Researcher: Our target, an ABM domain-containing protein from an unclassified Arthrobacter, poses a chemical problem: how does an antibody grip a loop of small, mostly polar residues, flanked by strands and an acidic helix end?

The target sequence is: MFARVSTYQPGPDSSGAPTDDTVSRVLQLPGCLGIYYLLGKDSKSLSITLWEDEAALAGSQEAAAKIRTETSAEQHMQILGVEEFEVLTRQLKD

The starting antibody Fv is: VH: QVQLQQPGAELVRPGASVKLSCKASGYDFDKFFMNWFKQRPDQGLEWIGRIHPLVGATHYNQKFKDKAILTVDRSSSTAYMQLSSLTSEDSAVYYCTRLFYGLRPEYTSSYWGQGTSVTVSS VL: DVVMTQTPLSLPVSLGDQASISCRSSQTLVDSNGNTYLHWYLQKPGQSPKLLIYKASNRASGVPDRFSGSGSGTDFTLKISRVEAEDLGVYFCSQSHEFPMTFGGGTKLEIK

Predicted complex (target, then binder):
């Protein structure tokens, strides 16, 4: 399981939340397992997308970058960084 | 339907504090920034700041950083602005707003409360 | 802070006239993506502001097509092709390009 973590700074007229369209577009990418959107107390935000394997992560790079660019332009957000990780441990309570 | 409900008027003494309320309904209050504006007839509209209800993140106009404190009560879907050390310069109408200027009309929103008229009088 | 300058301060009209309101910003309102963060509001007496035009030229939902916005960079115009009684009030331009969000001083559209 792999993750892509994108970091953003919301601008003056950002709504504070992603649109449902953005979430749907990400979830429809091949090998996408899910998404988290996070907002910190310093107003910085993150998206964490989960991918079934390294091939799915790599294969999604161009499409995910396009969604990220279009969404950040729509939401008046600055993209601060994009990083990729292998997931070492995942455990959620039922 | 989205509604932002504010009391109509507040009469207060110089040097006192006042806490203005904005009760939200018709949407997920936790999810979206709440903005506050001041309007005086001779100086127009001024942005005071915003708060994200879920996380409590705030951004203030530097002009108001020592005047206004933004808070929320998530259980009642109510945003608050406390104004301190009131002077005649604080006499204005204060609005709470939920704003987003999208790329398409269906994602664009501009919701304003009816405003609270604050009068600072000795 | 970005300064927003509106002209005229008062615009007397007869019903059915064309009206034109100017707004100038002290800095460009266009970001690196080409989005223009200038908006127009109408405020009627005793009411909160209502959004007319967002991002320079887009009509908000329910706004009649007699309202149009134009301009680029720092110079913007709101036009009303045929003024109706419900159009009377104070018009504001605003910018959301940079913190803090700022507004023009207003233009009162009133009957001659």
């Amino acid at each position: 399981m792999f993750a892509r973590v994108s970091t953003y700074q919301p601008g003056p007229d950002s709504s504070g939340a992603p649109t449902d369209d953005t979430v749907s577009r990400v979830l429809q990418l091949p090998g996408c397992l899910g998404i988290y959107y996070l907002l910190g107390k310093d107003s910085k935000s993150l998206s964490i997308t989960l991918w079934e394997d390294e091939a799915a992560l790599a294969g999604s790079q161009e499409a995910a970058a396009k969604i990220r660019t279009e969404t950040s332009a729509e939401q008046h957000m600055q993209i601060l960084g994009v990083e990729e990780f292998e997931v070492l441990t995942r455990q959620l309570k039922d | 339907q989205v509604q932002l409900q504010q009391p109509g008027a507040e009469l207060v003494r110089p040097g006192a504090s006042v806490k203005l309320s904005c009760k939200a309904s018709g949407y997920d209050f936790d999810k979206f920034f709440m903005n506050w504006f001041k309007q005086r007839p001779d100086q127009g509209l001024e942005w005071i700041g915003r708060i994200h209800p879920l996380v409590g993140a705030t951004h203030y106009n530097q002009k108001f950083k020592d005047k206004a404190i933004l808070t929320v009560d998530r259980s009642s879907s109510t945003a608050y602005m406390q104004l301190s050390s009131l002077t005649s310069e604080d006499s204005a109408v204060y609005y709470c707003t939920r704003l987003f200027y999208g790329l398409r009309p269906e994602y664009t929103s501009s919701y304003w409360g009816q405003g609270t008229s604050v009068t600072v009088s000795s | 802070d970005v300064v927003m300058t509106q002209t005229p301060l008062s615009l007397p009209v007869s019903l059915g006239d064309q009206a034109s309101i100017s707004c100038r910003s002290s800095q460009t309102l266009v970001d690196s993506n080409g989005n223009t963060y200038l908006h127009w509001y109408l405020q009627k007496p005793g009411q909160s502001p209502k959004l007319l035009i967002y991002k320079a030229s887009n009509r908000a939902s329910g706004v009649p097509d007699r309202f149009s916005g134009s301009g680029s960079g720092t110079d913007f115009t709101l036009k009303i092709s045929r003024v109706e009684a419900e159009d009377l009030g104070v018009y504001f331009c605003s910018q959301s390009h940079e913190f803090p969000m700022t507004f023009g001083g207003g233009t009162k559209l009133e009957i001659k």

Modeller: The structures and effects we discuss come from a structural model, so they are plausible but untested predictions. Numbering runs sequentially along each chain. Residues marked heavy or light are the antibody's; the rest are the target's.

Researcher: What happens with heavy K31Y and V55Q?

Modeller: They are predicted to diminish binding sharply. In the parent sequence, heavy Lys31 in CDR-H1 touches Ala17, and heavy Val55 in CDR-H2 meets Leu39. Glutamine may suit that leucine poorly, but the candidate has no reliable pose to inspect.

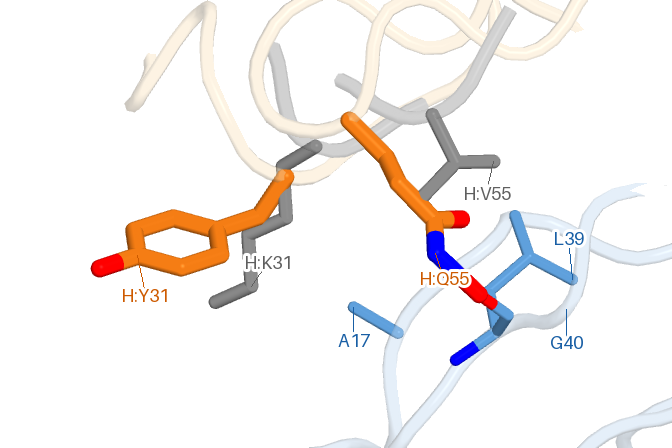
Heavy V55Q and K31Y near Ala17 and Leu39, with old side chains gray, new ones orange and target residues blue. The close-ups each come from a single predicted structure, whose polar contacts are dashed; a bond that most other predictions lack is treated as absent in the text.

Researcher: And heavy R50N, L99D and R104F?

Modeller: Predicted binding diminishes greatly, with no dependable pose. Heavy Arg50 hydrogen-bonds to the backbone of Gly11 and Pro12, which asparagine may be too short to reach. Heavy Asp99 would also bring negative charge near Asp13.

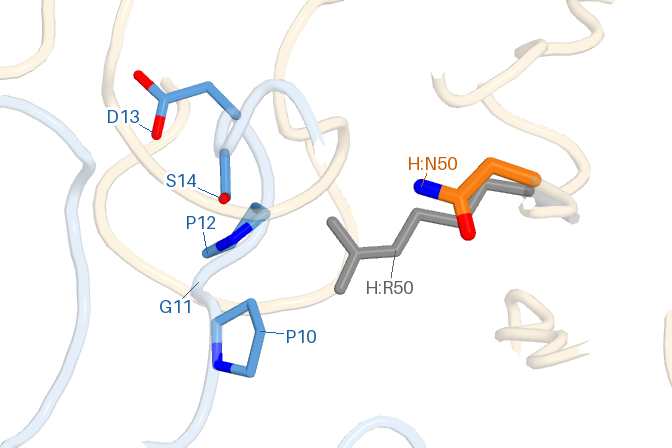
Heavy R50N, overlaid on the parent pose, beside Gly11 and Pro12.

Researcher: What about heavy R50I, A57L and L99S?

Modeller: These too are predicted to diminish binding severely, leaving the pose uncertain. Isoleucine cannot make heavy Arg50's side-chain hydrogen bonds, though leucine replacing heavy Ala57 beside Lys41 could also contribute.

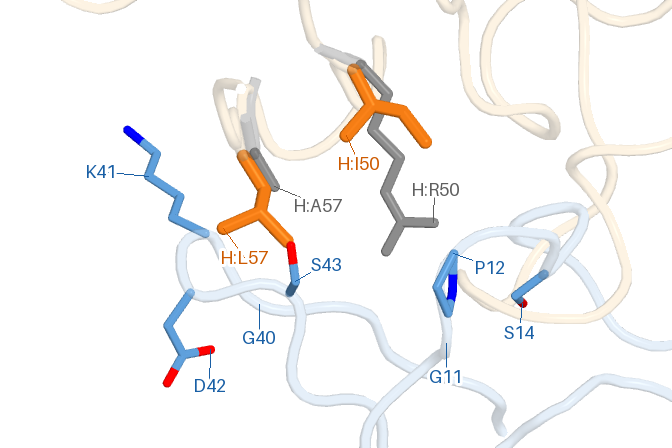
Heavy R50I and A57L, overlaid on the parent pose, near Gly11, Pro12 and Lys41.

Researcher: How do light D31E and Y37D fare in CDR-L1?

Modeller: The pair is predicted to diminish binding. Both new acids hydrogen-bond to His76, but light Tyr37's packing against Asp13 and His76 disappears. Light Asp37 sits near Asp13, where repulsion probably offsets the gains.

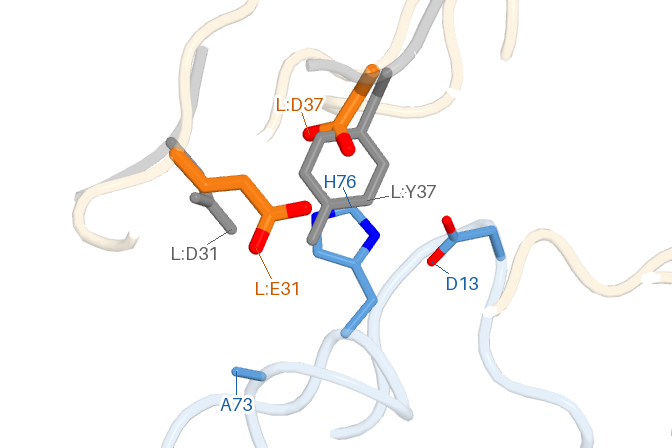
Light Y37D and D31E with Asp13 and His76.

Researcher: What of heavy A57S and Y107D with light F99W?

Modeller: This candidate is predicted to boost binding and becomes the parent sequence. Heavy Ser57 still touches Lys41, and light Trp99 in CDR-L3 covers Gly11 and Pro12 as phenylalanine does, perhaps more fully. Yet heavy Asp107 approaches the like-charged Glu74, and light Asn35 loses its bond to Ala73, so the contacts don't readily explain the gain.

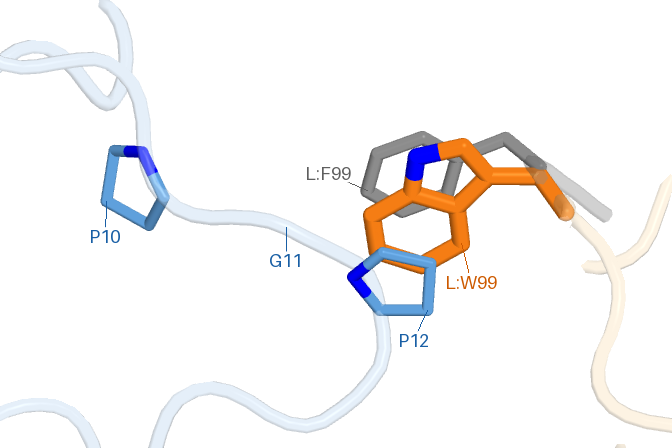
Light F99W beside Pro10, Gly11 and Pro12.

Researcher: Suppose we make heavy F32Y and L103S with light Y37M?

Modeller: Binding is predicted to diminish steeply. Heavy Ser103 largely gives up leucine's hold on Glu74, and heavy Tyr32 misses Ala17. Light Met37 keeps His76 but loses tyrosine's Asp13 contact and its hydrogen bond to the Ala73 backbone.

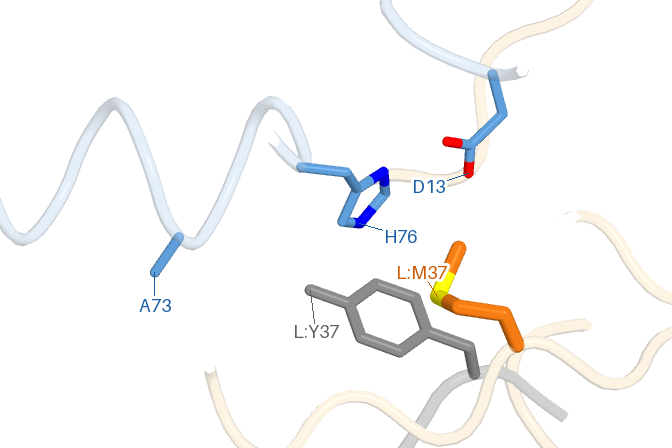
Light Y37M with Asp13, Ala73 and His76.

Researcher: And heavy L99T with light Y37N?

Modeller: Together they are predicted to diminish binding greatly. Heavy position 99 only grazes the target either way, whereas light Asn37 retains none of tyrosine's steady contacts. Losing the ring seems the likelier cause.

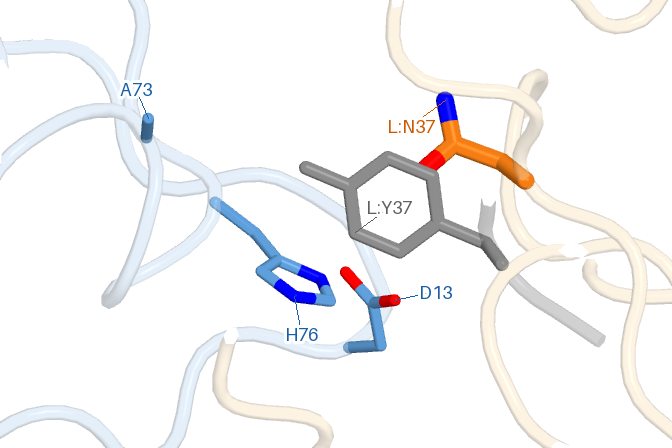
Light Y37N near Asp13, Ala73 and His76.

Researcher: What do heavy Y101R and G102R do alongside light N35D?

Modeller: They sharply diminish predicted binding. In CDR-H3, heavy Arg102 reaches Glu74, but heavy Arg101 abandons tyrosine's packing on Asp13. Light position 35 stays marginal. Positive charge near these acids apparently isn't enough.

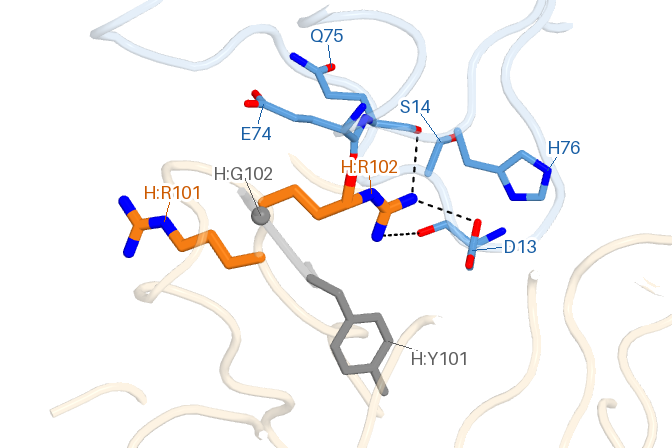
Heavy G102R and Y101R near Asp13 and Glu74.

Researcher: How about heavy F32R, F100D and Y101L?

Modeller: These are predicted to diminish binding substantially. Heavy Phe100 spans Ser15, Thr19, Glu74 and Gln75, while aspartate keeps only Ser15. Heavy Arg32 loses Ala17. Heavy Leu101 adds a backbone bond to Asp13, which seemingly cannot compensate.

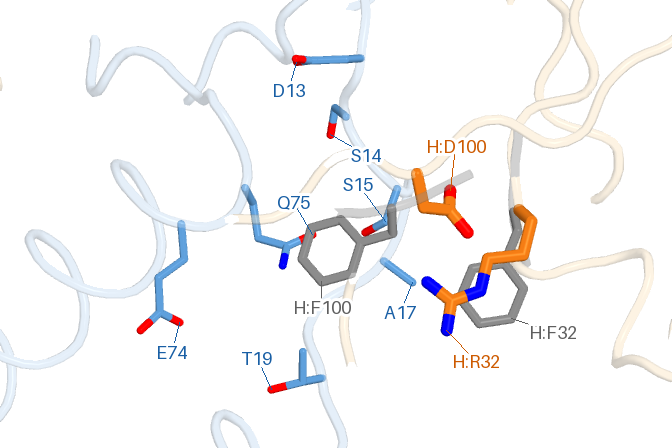
Heavy F100D and F32R with Ser15, Ala17, Thr19, Glu74 and Gln75.

Researcher: And heavy F32Y with light Y37Q and H97V?

Modeller: A large drop in binding is predicted. Heavy Tyr32 preserves phenylalanine's contacts, and light position 97 remains peripheral. Light Gln37 merely brushes Asp13 and His76, again suggesting that they favor a broad aromatic neighbor.

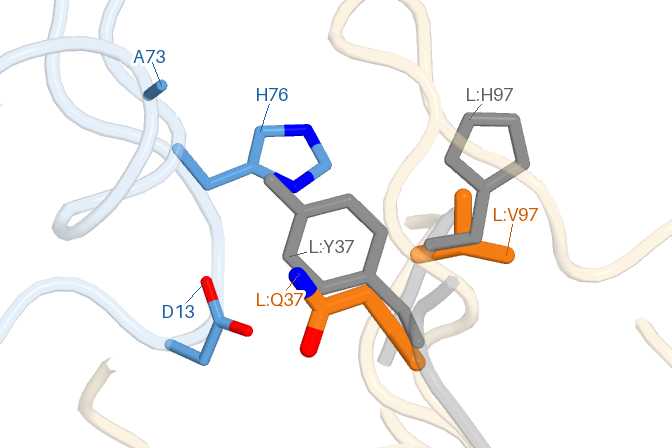
Light Y37Q and H97V near Asp13, Ala73 and His76.

Researcher: What happens with heavy H52Y and L99F?

Modeller: They are predicted to boost binding, and both enter the parent sequence. Heavy Tyr52 loses histidine's hydrogen bond to Gly16 but still lies against Gly16 and Leu39. Heavy Phe99 now packs against Asp13, and heavy Arg50 gains bonds to Ser14. The loop may be seated better, though neither swap can claim sole credit.

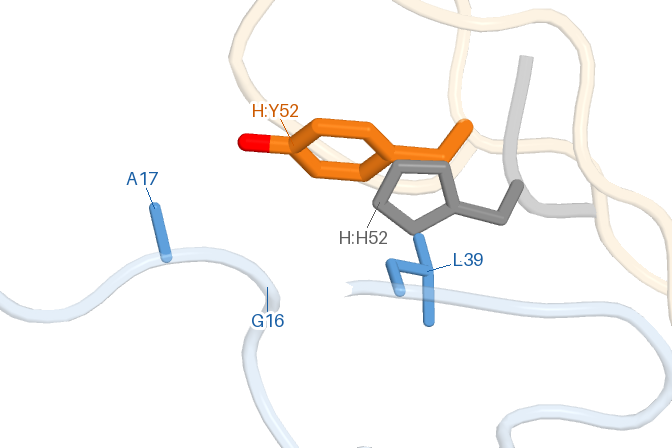
Heavy H52Y beside Gly16, Ala17 and Leu39.

Researcher: What about heavy Y101H and light S96D?

Modeller: Predicted binding diminishes markedly. Light Ser96 hydrogen-bonds to Asp13, and aspartate trades that bond for a likely repulsion. Heavy His101 also has little of tyrosine's contact with Asp13, so both swaps disturb the same target residue.

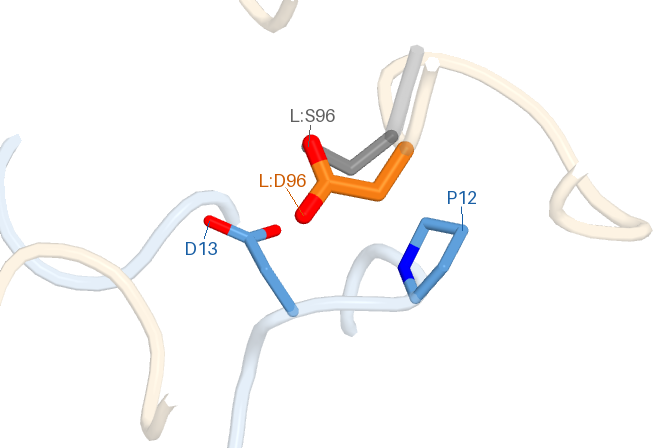
Light S96D with Pro12 and Asp13.

Researcher: And heavy F100L with L103F?

Modeller: This candidate is predicted to diminish binding. Heavy Leu100 lets go of Ser15 and Gln75, while heavy Phe103 leaves Glu74 for Thr19 and Gln75. Moving the ring along CDR-H3 doesn't appear to replace what is lost.

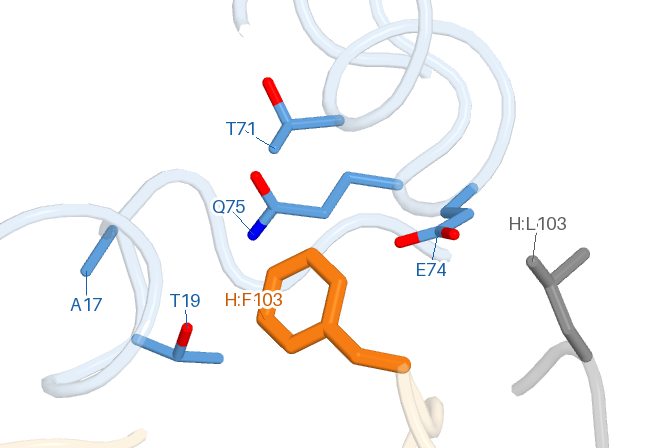
Heavy L103F, with the old binder overlaid on the new pose, near Thr19, Glu74 and Gln75.

Researcher: How do heavy F33I and light S96A fare?

Modeller: They are predicted to diminish binding strongly. Heavy Phe33 covers Ser15, Gly16 and Leu39, but isoleucine holds only Ser15. Light Ala96 lacks the hydroxyl that bonds to Asp13, although light His39 picks up a bond there.

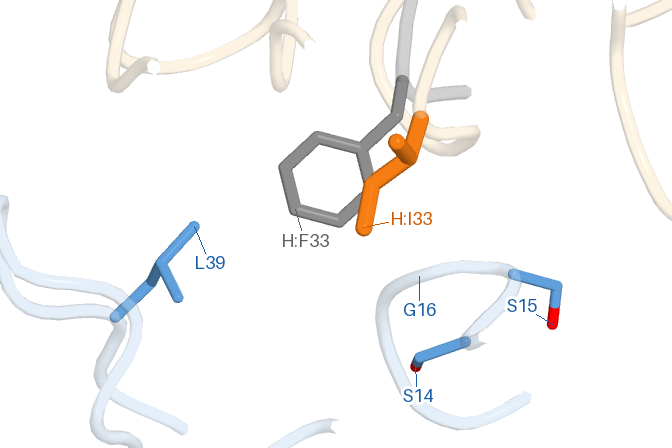
Heavy F33I with Ser15, Gly16 and Leu39.

Researcher: What of heavy F33V and S57R with light H97E?

Modeller: These swaps diminish predicted binding. Heavy Val33 likewise keeps only Ser15. Heavy Arg57 extends from Leu39 across Gly40 and Lys41, and light Glu97 bonds to His76, perhaps cushioning the loss of the ring.

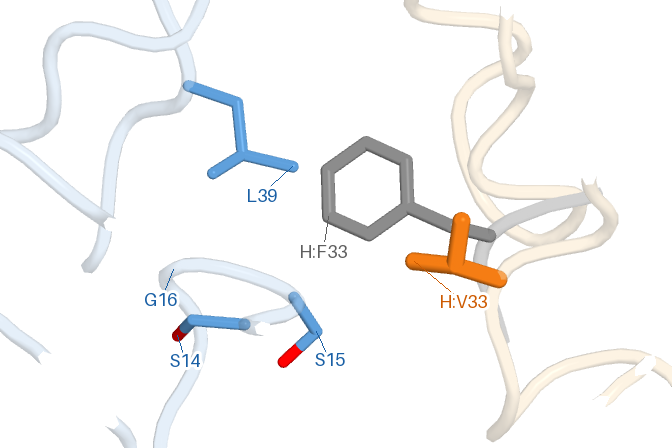
Heavy F33V near Ser15, Gly16 and Leu39.

Researcher: And heavy F99L, F100H and Y101F?

Modeller: Binding is predicted to get a boost, making this the parent sequence. Heavy His100 keeps phenylalanine's contacts with Ser15 and Gln75, adding hydrogen bonds to Glu74 and to the backbones of Asp13 and Glu74. Heavy Phe101 stays against Asp13 and gains a backbone bond, while the restored heavy Leu99 only skims it. A polar ring bridging loop and helix is a plausible explanation, though the swaps come together.

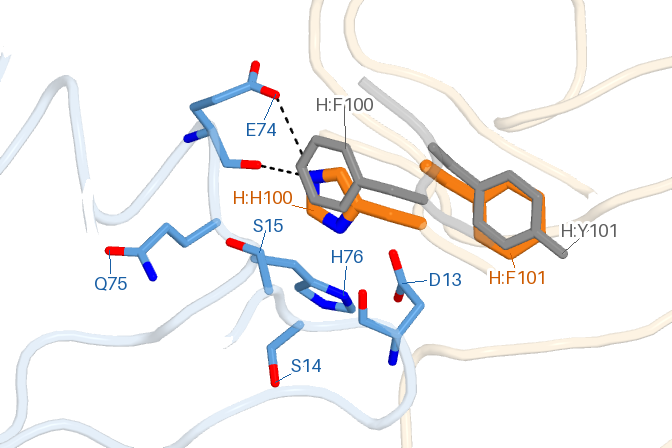
Heavy F100H and Y101F with Asp13, Ser15, Glu74 and Gln75.

Researcher: What about heavy H100F with light H97V and W99L?

Modeller: They are predicted to diminish binding greatly. Heavy Phe100 packs but cannot make histidine's hydrogen bonds. Light Trp99 by now bonds to the Pro10 backbone and touches Pro10, Gly11, Pro12 and Ser43, whereas leucine reaches only Pro12. Either loss could matter.

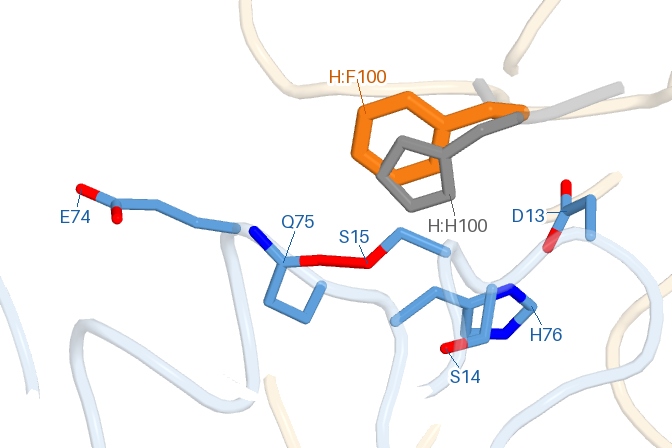
Heavy H100F near Asp13, Ser15, Glu74 and Gln75.

Researcher: And heavy R50F and F101Y with light Y37G?

Modeller: Predicted binding diminishes drastically, and no trustworthy pose emerges. Phenylalanine cannot reproduce heavy Arg50's bonds to Pro12, Ser14 and Ser43, and glycine strips away light Tyr37's ring. Both seem likelier causes than heavy Tyr101, which earlier parent sequences accommodate.

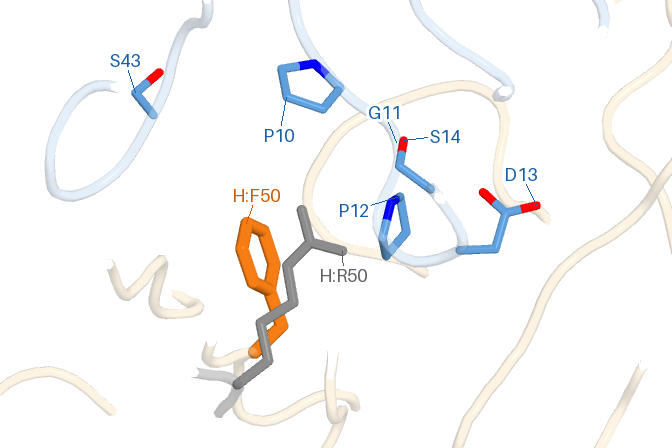
Heavy R50F beside Pro12, Ser14 and Ser43.

Researcher: Which design comes out best overall?

Modeller: The one carrying heavy H52Y, A57S, F100H, Y101F and Y107D with light F99W. It is predicted to bind far better than the start, with a confidently modelled interface.

Its sequence is: VH: QVQLQQPGAELVRPGASVKLSCKASGYDFDKFFMNWFKQRPDQGLEWIGRIYPLVGSTHYNQKFKDKAILTVDRSSSTAYMQLSSLTSEDSAVYYCTRLHFGLRPEDTSSYWGQGTSVTVSS VL: DVVMTQTPLSLPVSLGDQASISCRSSQTLVDSNGNTYLHWYLQKPGQSPKLLIYKASNRASGVPDRFSGSGSGTDFTLKISRVEAEDLGVYFCSQSHEWPMTFGGGTKLEIK

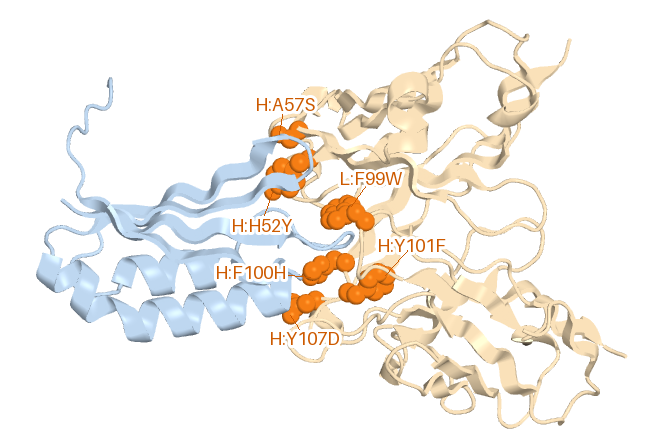
The final complex, with the target pale blue, the binder pale orange and side chains that differ from the start as orange spheres.

Researcher: So what does this target want from a binder?

Modeller: The predictions favor surrounding the loop from Pro10 to Gly16 with rings and well-placed hydrogen-bond donors. Light Trp99 covers the prolines, heavy Phe33 and Tyr52 span Gly16 and Leu39, and heavy Arg50 reaches the loop's backbone. Asp13 suits light Ser96's hydroxyl, with rings alongside at light 37 and heavy 101. Heavy His100 links the loop to Glu74, supported by heavy Leu103.

They disfavor acids beside Asp13, replacing heavy Arg50, and shrinking the rings at heavy 33, light 37 or light 99. Since every candidate combines swaps, these preferences for individual positions remain inferences.